Biochemist: The target is the photosystem II protein PsbQ from Nostoc.

Target sequence: MKSIFIGYLLALTLLTACSKAAPDRLTEELQTVKSWTATSKMVADAWVRGAVPKVYAKQTLNKAQQEFQTETDNIAQIESSTAIPQSYKLALLGHIKRLAKITEQMSTAVEQENYSVVSQRLGDLSQEGQTLDSQLPQQNKP

Starting minibinder sequence: MDEAFRRAVRRGVEALRREFPDADPGRVYRLVLRNGKGAYRRIRRNRSQEDADVFADLYGSYWAGRKTVDELERAAARA

This is the structural model for those sequences.
């Protein structure tokens, strides 16, 4: 029943080897957030300009909202550390939750064909995205 | 997918990637492809290959910022 401590040790090393370091995982999750933010801006802009149908824009914005919620959950599970202080993580989560709210409001406004609200939320989305981008890990910013 | 439309999609994708460099390339491609493909195929089927190729050129130019939405819609709707 218990005499295979070598197998247990190998399983532990495999788990550790398969895990990404928390700063690298955070960077990947934030890149996903950044990409969905840009996609949401692109799709909403295209819809306001009449380039894409309502159904396409609404579905894409709904998907973006869902992805922001998923990223909130994923980032919340990354342990705080000296490299990722708790206050920094909480600020990031706040920004991503605002992105989710903005994309939800944009999707609703697209369904209602409310171009003025979509255009206003496009501005909000751009501002929130710039704020989030300023808080990304410094590797990609001089 | 016809070569003329494929070229228009590439032009649109290049333009959108410059304007939205952080957007996922696959989603940029899907945006341009899906939202022009139906109109292109309908024009080819219901009017002519020549009319479809004119639409394709306008569609690529629209994403590149050289044509307005109204010009694109008129080309798509015109018999």
């Amino acid at each position: 029943m218990k005499s295979i401590f070598i197998g247990y040790l190998l399983a532990l090393t495999l788990l550790t080897a398969c895990s990404k370091a928390a700063p690298d995982r955070l960077t990947e999750e934030l890149q996903t957030v950044k990409s969905w933010t840009a996609t949401s801006k692109m799709v909403a802009d295209a819809w306001v300009r009449g380039a894409v149908p309502k159904v396409y824009a609404k579905q894409t914005l709904n998907k973006a909202q869902q992805e922001f919620q998923t990223e909130t959950d994923n980032i919340a599970q990354i342990e705080s550390s000296t490299a990722i202080p708790q206050s920094y993580k909480l600020a990031l989560l706040g920004h991503i939750k605002r992105l989710a709210k903005i994309t939800e409001q944009m999707s609703t406004a697209v369904e209602q064909e409310n171009y003025s609200v979509v255009s206003q939320r496009l501005g909000d989305l751009s501002q929130e995205g710039q704020t989030l981008d300023s808080q990304l890990p410094q590797q990609n910013k001089p | 997918m016809d070569e003329a439309f494929r070229r228009a999609v590439r032009r649109g994708v290049e333009a959108l990637r410059r304007e939205f460099p952080d957007a996922d390339p696959g989603r940029v491609y899907r945006l341009v492809l899906r939202n022009g493909k139906g109109a292109y195929r309908r024009i080819r089927r219901n009017r002519s290959q020549e009319d479809a190729d004119v639409f394709a050129d306008l569609y690529g130019s629209y994403w590149a910022g050289r044509k307005t939405v109204d010009e694109l819609e008129r080309a798509a709707a015109r018999a």

Structural biologist: All the structures and binding effects here are predictions rather than measurements, so they may be mistaken.

Biochemist: What does A23T do, in the loop between the binder's first two helices?

Structural biologist: It is predicted to bind far more weakly than the starting design. Binder A23 rests against A38 on a target helix, and with threonine there is no reliable placement of the binder. Threonine adds a hydroxyl and a methyl close to the backbone, which this spot may not accommodate.

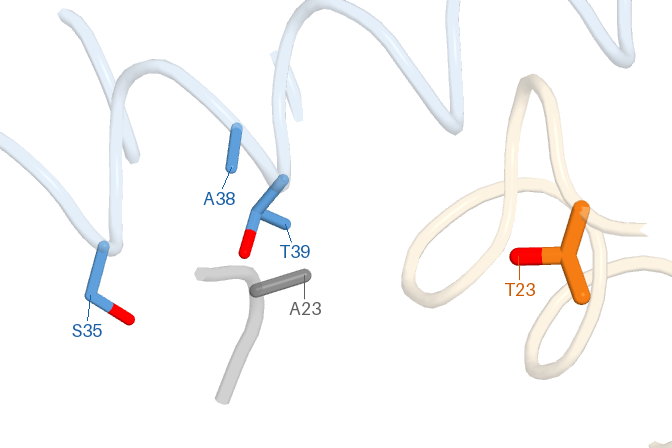
A23T overlaid on the earlier design's pose near target S35, A38 and T39, with the old side chain gray, the new one orange and target residues blue. Throughout, dashed lines are the polar contacts of just the one model drawn; the text follows the consensus of the predictions, so the two can differ.

Biochemist: And A15E, in the binder's first helix?

Structural biologist: That is expected to hurt badly. A15 makes no consistent contact with the target, yet the glutamate variant has no dependable bound arrangement. The contacts don't explain this, although a larger, charged side chain might disturb the binder's own fold.

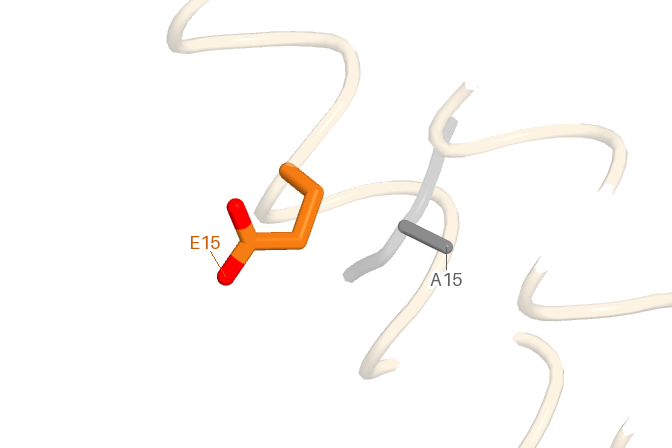
A15E on the binder, with no target residue near enough to be drawn.

Biochemist: What about N35Q, in the second helix?

Structural biologist: The modelled interface deteriorates, though less severely. Binder N35 lies against target V52 and Y56. Glutamine keeps the amide but carries it one carbon farther out, and the binder's position becomes uncertain. The shorter side chain may simply fit that surface better.

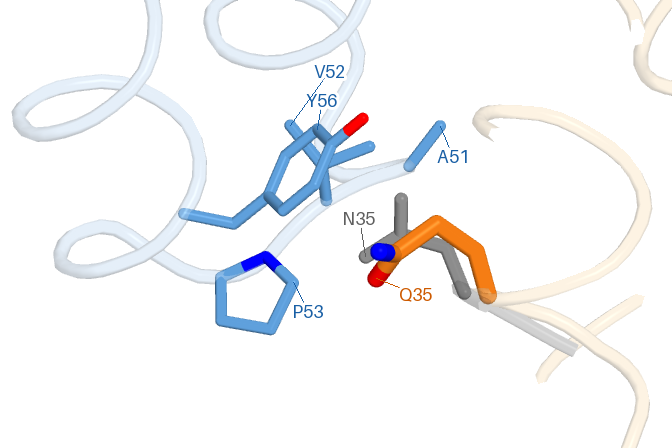
N35Q beside target A51, V52, P53 and Y56.

Biochemist: How does A23V fare?

Structural biologist: Predicted binding is much weaker. Alanine's contact with target A38 gives way to a complex with no well-defined arrangement. Valine has roughly threonine's shape without the hydroxyl, which suggests that polarity alone is not the trouble here.

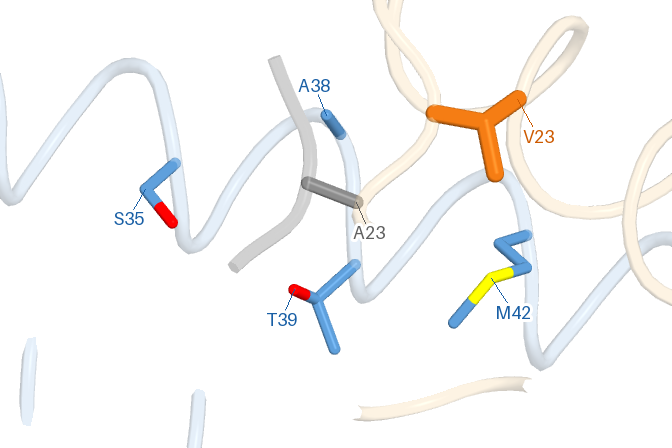
A23V overlaid on the earlier pose, with target S35, A38, T39 and M42.

Biochemist: What happens with Y62F, in the binder's third helix?

Structural biologist: It is predicted to bind more tightly and becomes the best design so far. Tyrosine touches target A51. Phenylalanine keeps that contact, leans on target R49 too, and forms a backbone hydrogen bond with it. Removing the hydroxyl may let the ring settle against alanine's methyl and the nonpolar stretch of arginine.

Elsewhere, binder A23 reaches target M42 and binder D24 gains a backbone hydrogen bond with target T39, while binder N35 loses touch with target Y56.

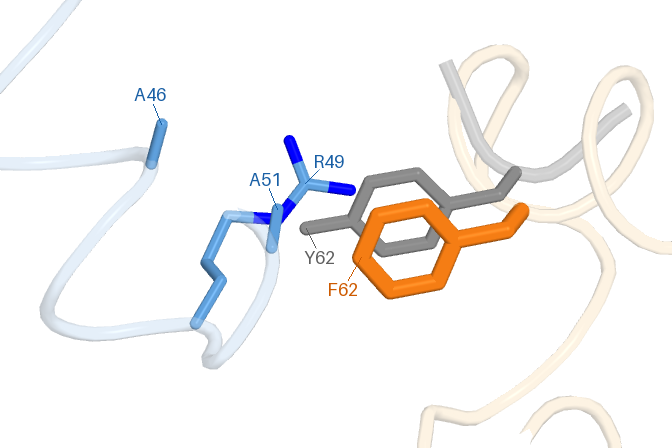
Y62F next to target A46, R49 and A51.

Biochemist: With F62 carried forward, what does D22L do in the loop?

Structural biologist: The modelled interface deteriorates sharply. In the best design so far, binder D22 has a backbone hydrogen bond with target S35, whereas the leucine variant cannot be placed with confidence. Leucine has the same backbone, so the aspartate side chain may matter for shaping the loop or complementing nearby target K34.

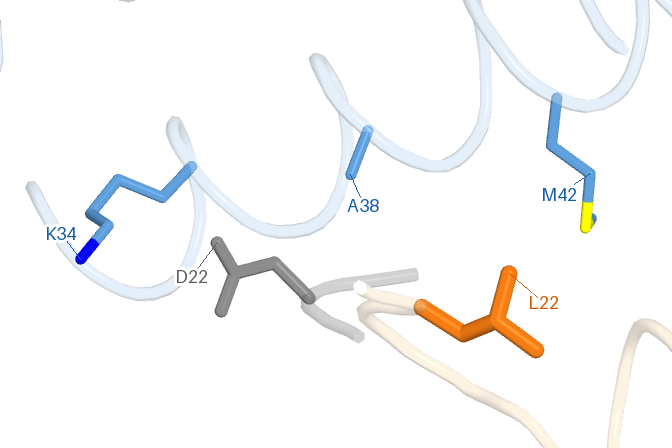
D22L overlaid on the earlier pose, with target K34, A38 and M42.

Biochemist: And the pair A23S/N35E?

Structural biologist: Together they are expected to hurt a great deal. Beforehand, binder A23 touches target A38 and M42, and binder N35 touches target V52. Afterwards no clear complex emerges. Both changes bring more polarity to nonpolar contacts, a plausible cost, but their effects can't be separated.

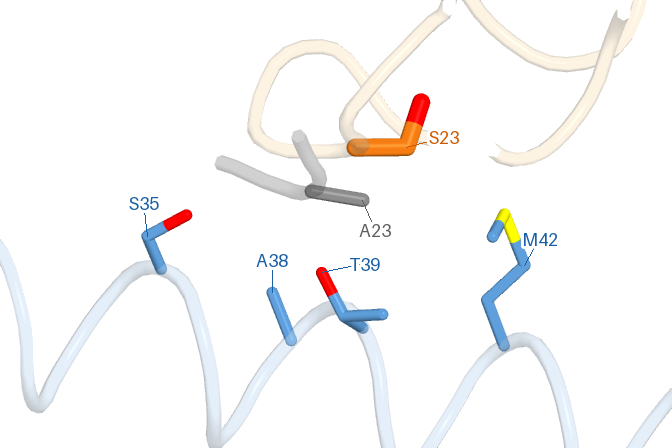
A23S from this pair, overlaid on the earlier pose near target S35, A38, T39 and M42.

Biochemist: What does F62Q give?

Structural biologist: Far weaker predicted binding. Phenylalanine lies across target R49 and A51, and with glutamine the binder finds no convincing position. A flexible, polar amide is probably a poor substitute for the broad, flat face of a ring.

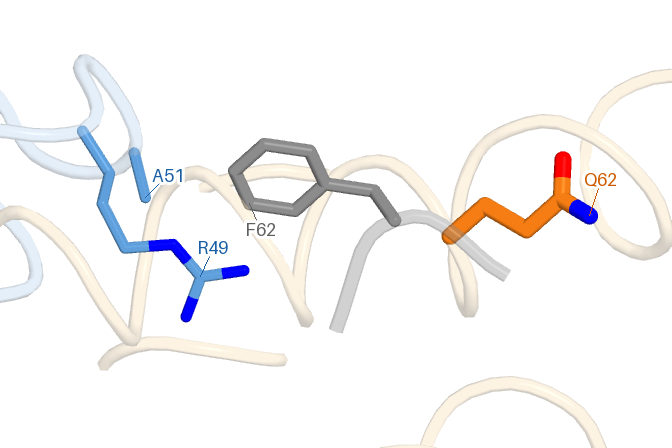
F62Q overlaid on the earlier pose, with target R49 and A51.

Biochemist: How about L31F/N35M, both in the second helix?

Structural biologist: The modelled interface gets much worse. Binder L31 nestles among target M42, V43, V52 and Y56, with binder N35 also against V52. The variant has no trustworthy bound structure. Both replacements are hydrophobic but larger, so crowding is a reasonable guess, though either could be responsible.

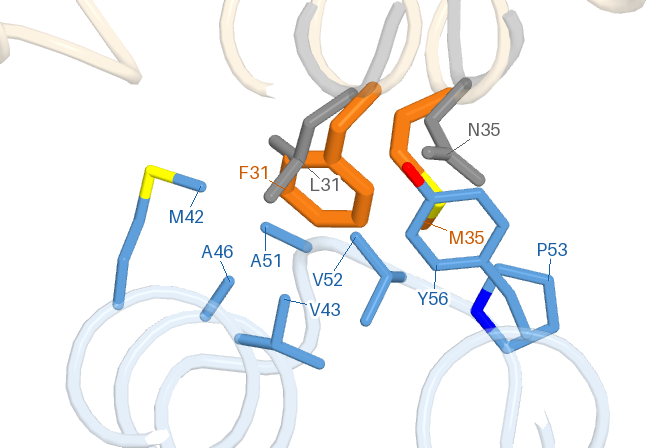
L31F/N35M overlaid on the earlier pose, with target residues including M42, V43, V52 and Y56.

Biochemist: What is the result of A23I?

Structural biologist: It is predicted to bind much more weakly. Alanine fits against target A38 and M42, while isoleucine leaves the docking unresolved. Threonine, valine and isoleucine all branch right beside the backbone, so limited room or strain in the loop could explain all three. Even serine appears in a poor variant, albeit with a second change.

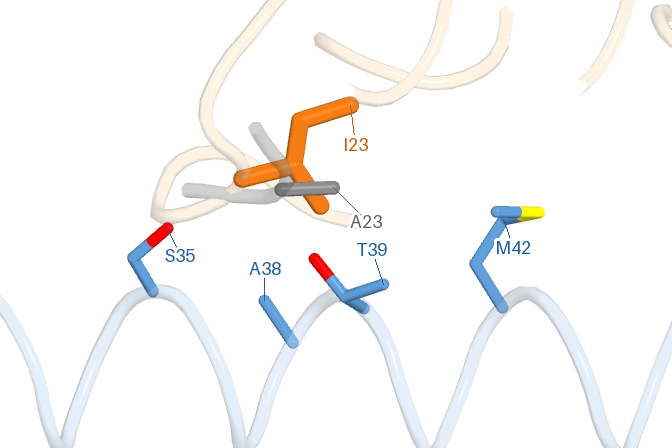
A23I near target S35, A38, T39 and M42.

Biochemist: And D24T/R27K, where the loop enters the second helix?

Structural biologist: That pair is expected to hurt severely. Binder D24 has its backbone hydrogen bond with target T39, and binder R27 lies along target W36 and T39. The variant's contacts can't be assigned reliably. Aspartate often stabilizes the start of a helix, and lysine lacks arginine's flat end group, which suits tryptophan. Either difference might matter.

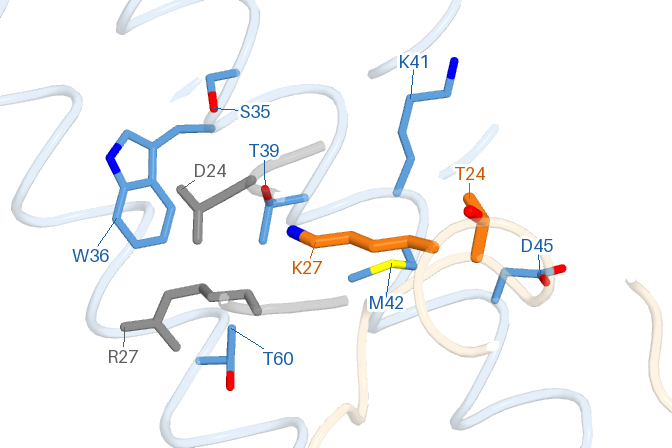
D24T/R27K overlaid on the earlier pose, with target residues including S35, W36 and T39.

Biochemist: What about F20N, at the beginning of the loop?

Structural biologist: Predicted binding drops steeply. Binder F20 covers target K41, M42 and D45, and with asparagine the complex is poorly defined. The small amide probably cannot replace a ring that shields methionine and the carbon chain of lysine.

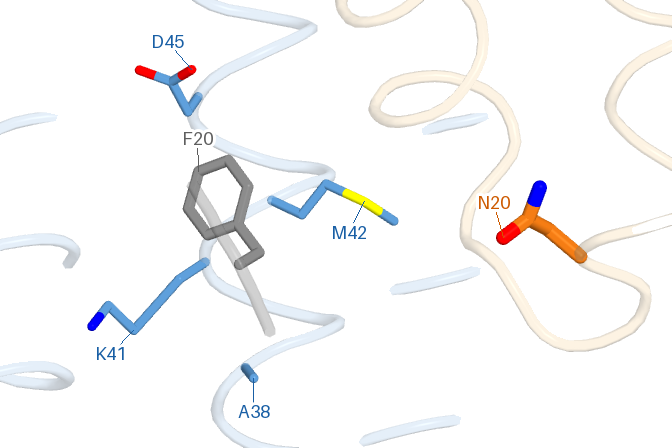
F20N overlaid on the earlier pose, with target A38, K41, M42 and D45.

Biochemist: How does R30D fare, in the second helix?

Structural biologist: It is predicted to bind far more tightly, and joins Y62F in the best design so far. Arginine only grazes target Y56, whereas aspartate forms a hydrogen bond with it. A carboxylate is a good acceptor for a tyrosine hydroxyl, and it may also ease repulsion in this arginine-rich binder helix.

Binder D22 gains a salt bridge with target K34, binder D24 a backbone hydrogen bond with target S35, and binder N35 touches target Y56 again. Binder A23 loses its contact with target M42, and binder F62 its hydrogen bond with target R49, so the effect may extend beyond one new bond.

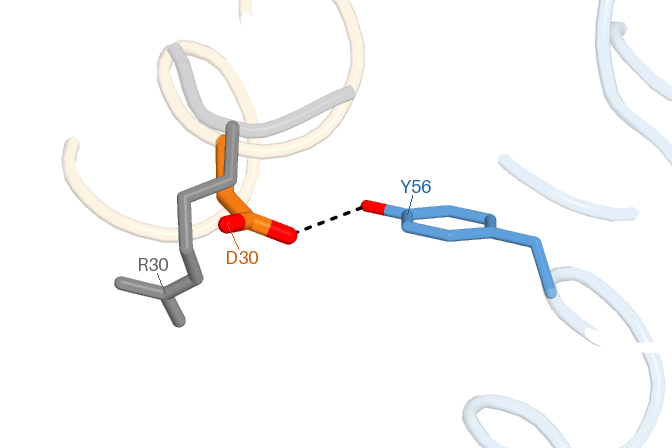
R30D beside target Y56.

Biochemist: On that background, what does L58A/E73R do, in the third and fourth helices?

Structural biologist: The modelled interface improves, and both changes are carried forward. Neither leucine nor alanine at binder position 58 has a lasting contact with the target. Nor does binder E73, and R73 only brushes target G50. Those contacts don't account for the gain, and neither change can be credited alone.

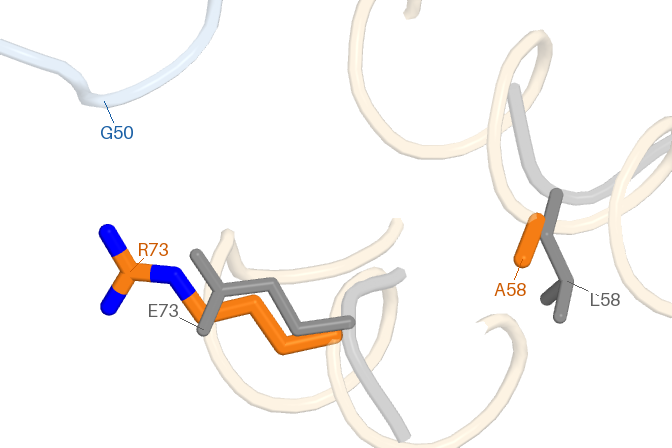
L58A/E73R, with target G50.

Biochemist: What happens with L31R/F62Y?

Structural biologist: It is predicted to bind far more weakly than the best design so far. Binder L31 now sits among target M42, V43, A46, V52 and Y56, with a backbone hydrogen bond to Y56, while binder F62 meets target R49 and A51. The variant has no credible docked position. Burying arginine's charge in that hydrophobic patch is probably costly, but the return to tyrosine may contribute.

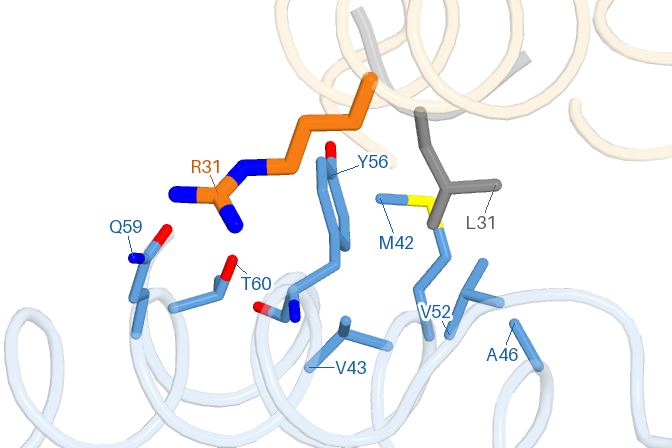
L31R from this pair, overlaid on the earlier pose near target residues including M42, V43, A46, V52 and Y56.

Biochemist: And E19R/F62Y, which involves the end of the first helix?

Structural biologist: That is expected to hurt. Binder E19 sits near the like charge of target D45 but forms a salt bridge with target R49. Arginine gives up that bridge and puts a positive charge beside R49. Binder Y62 touches target A51 but no longer R49, and binder L31 loses its contact with target A46. Both changes appear to loosen the hold on R49, in unknown proportions.

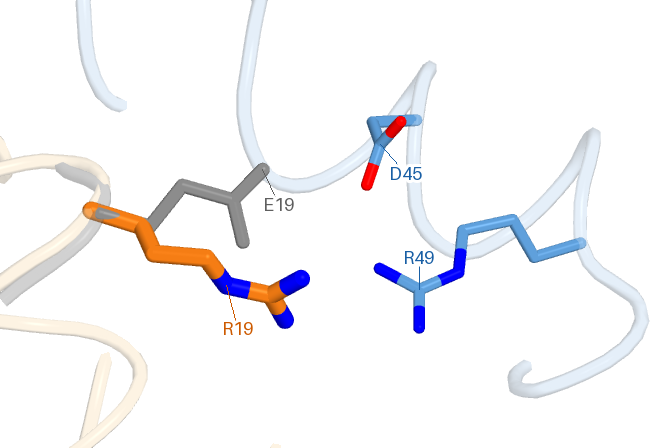
E19R from this pair, with target D45 and R49.

Biochemist: What does F20R do?

Structural biologist: The modelled interface deteriorates greatly. Phenylalanine spans target K41, M42 and D45, and with arginine it is unclear where the binder would sit. Arginine could in principle pair with D45, but it would also approach the positive K41. Together with F20N, this suggests that the site favors a nonpolar surface.

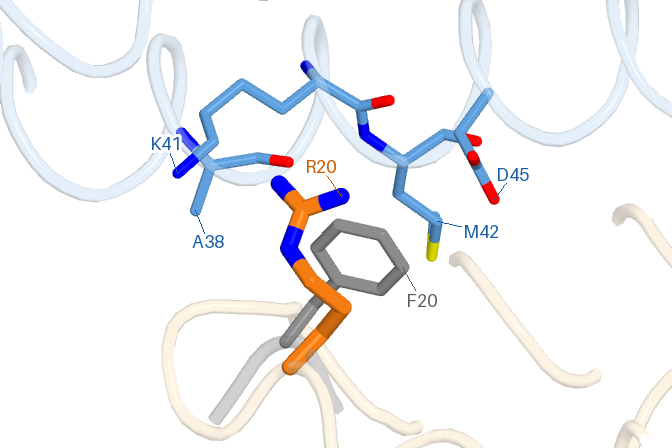
F20R overlaid on the earlier pose, with target A38, K41, M42 and D45.

Biochemist: Which design comes out best overall?

Structural biologist: The one carrying R30D/L58A/Y62F/E73R. It is predicted to bind far more tightly than the starting design, with a confidently modelled interface.

Its sequence: MDEAFRRAVRRGVEALRREFPDADPGRVYDLVLRNGKGAYRRIRRNRSQEDADVFADAYGSFWAGRKTVDELRRAAARA

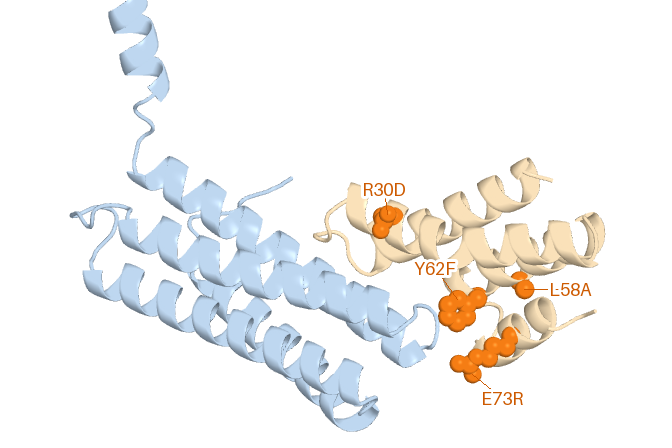
The whole final complex, with the target pale blue, the binder pale orange and side chains that differ from the start as orange spheres.

Biochemist: So what does this target want from a binder?

Structural biologist: The predictions favor close nonpolar packing around target M42, supplied by binder L16, F20, A23, V28 and L31. They prefer phenylalanine at binder position 20, a small alanine at 23, and leucine at 31, reaching toward target V43, A46, V52 and Y56. At binder position 62, phenylalanine does better than tyrosine and much better than glutamine, working with binder W63 and V69 to cover target R49 through A51.

Around that core, they favor binder D30 hydrogen bonding to target Y56, which binder R34 and N35 also touch, and they favor keeping binder D22 near target K34. Binder E19 pairing with target R49, binder D24 by target T39 and binder R27 against target W36 also look worth keeping, though that evidence comes from paired changes, as does the support for binder A58 and R73.

On the binder, the predictions argue against branched side chains at 23, polar or charged ones at 20, leucine at 22, a longer side chain at 35, and probably extra bulk or charge at 31. They also disfavor glutamate at 15, even though that position lies outside the modelled interface.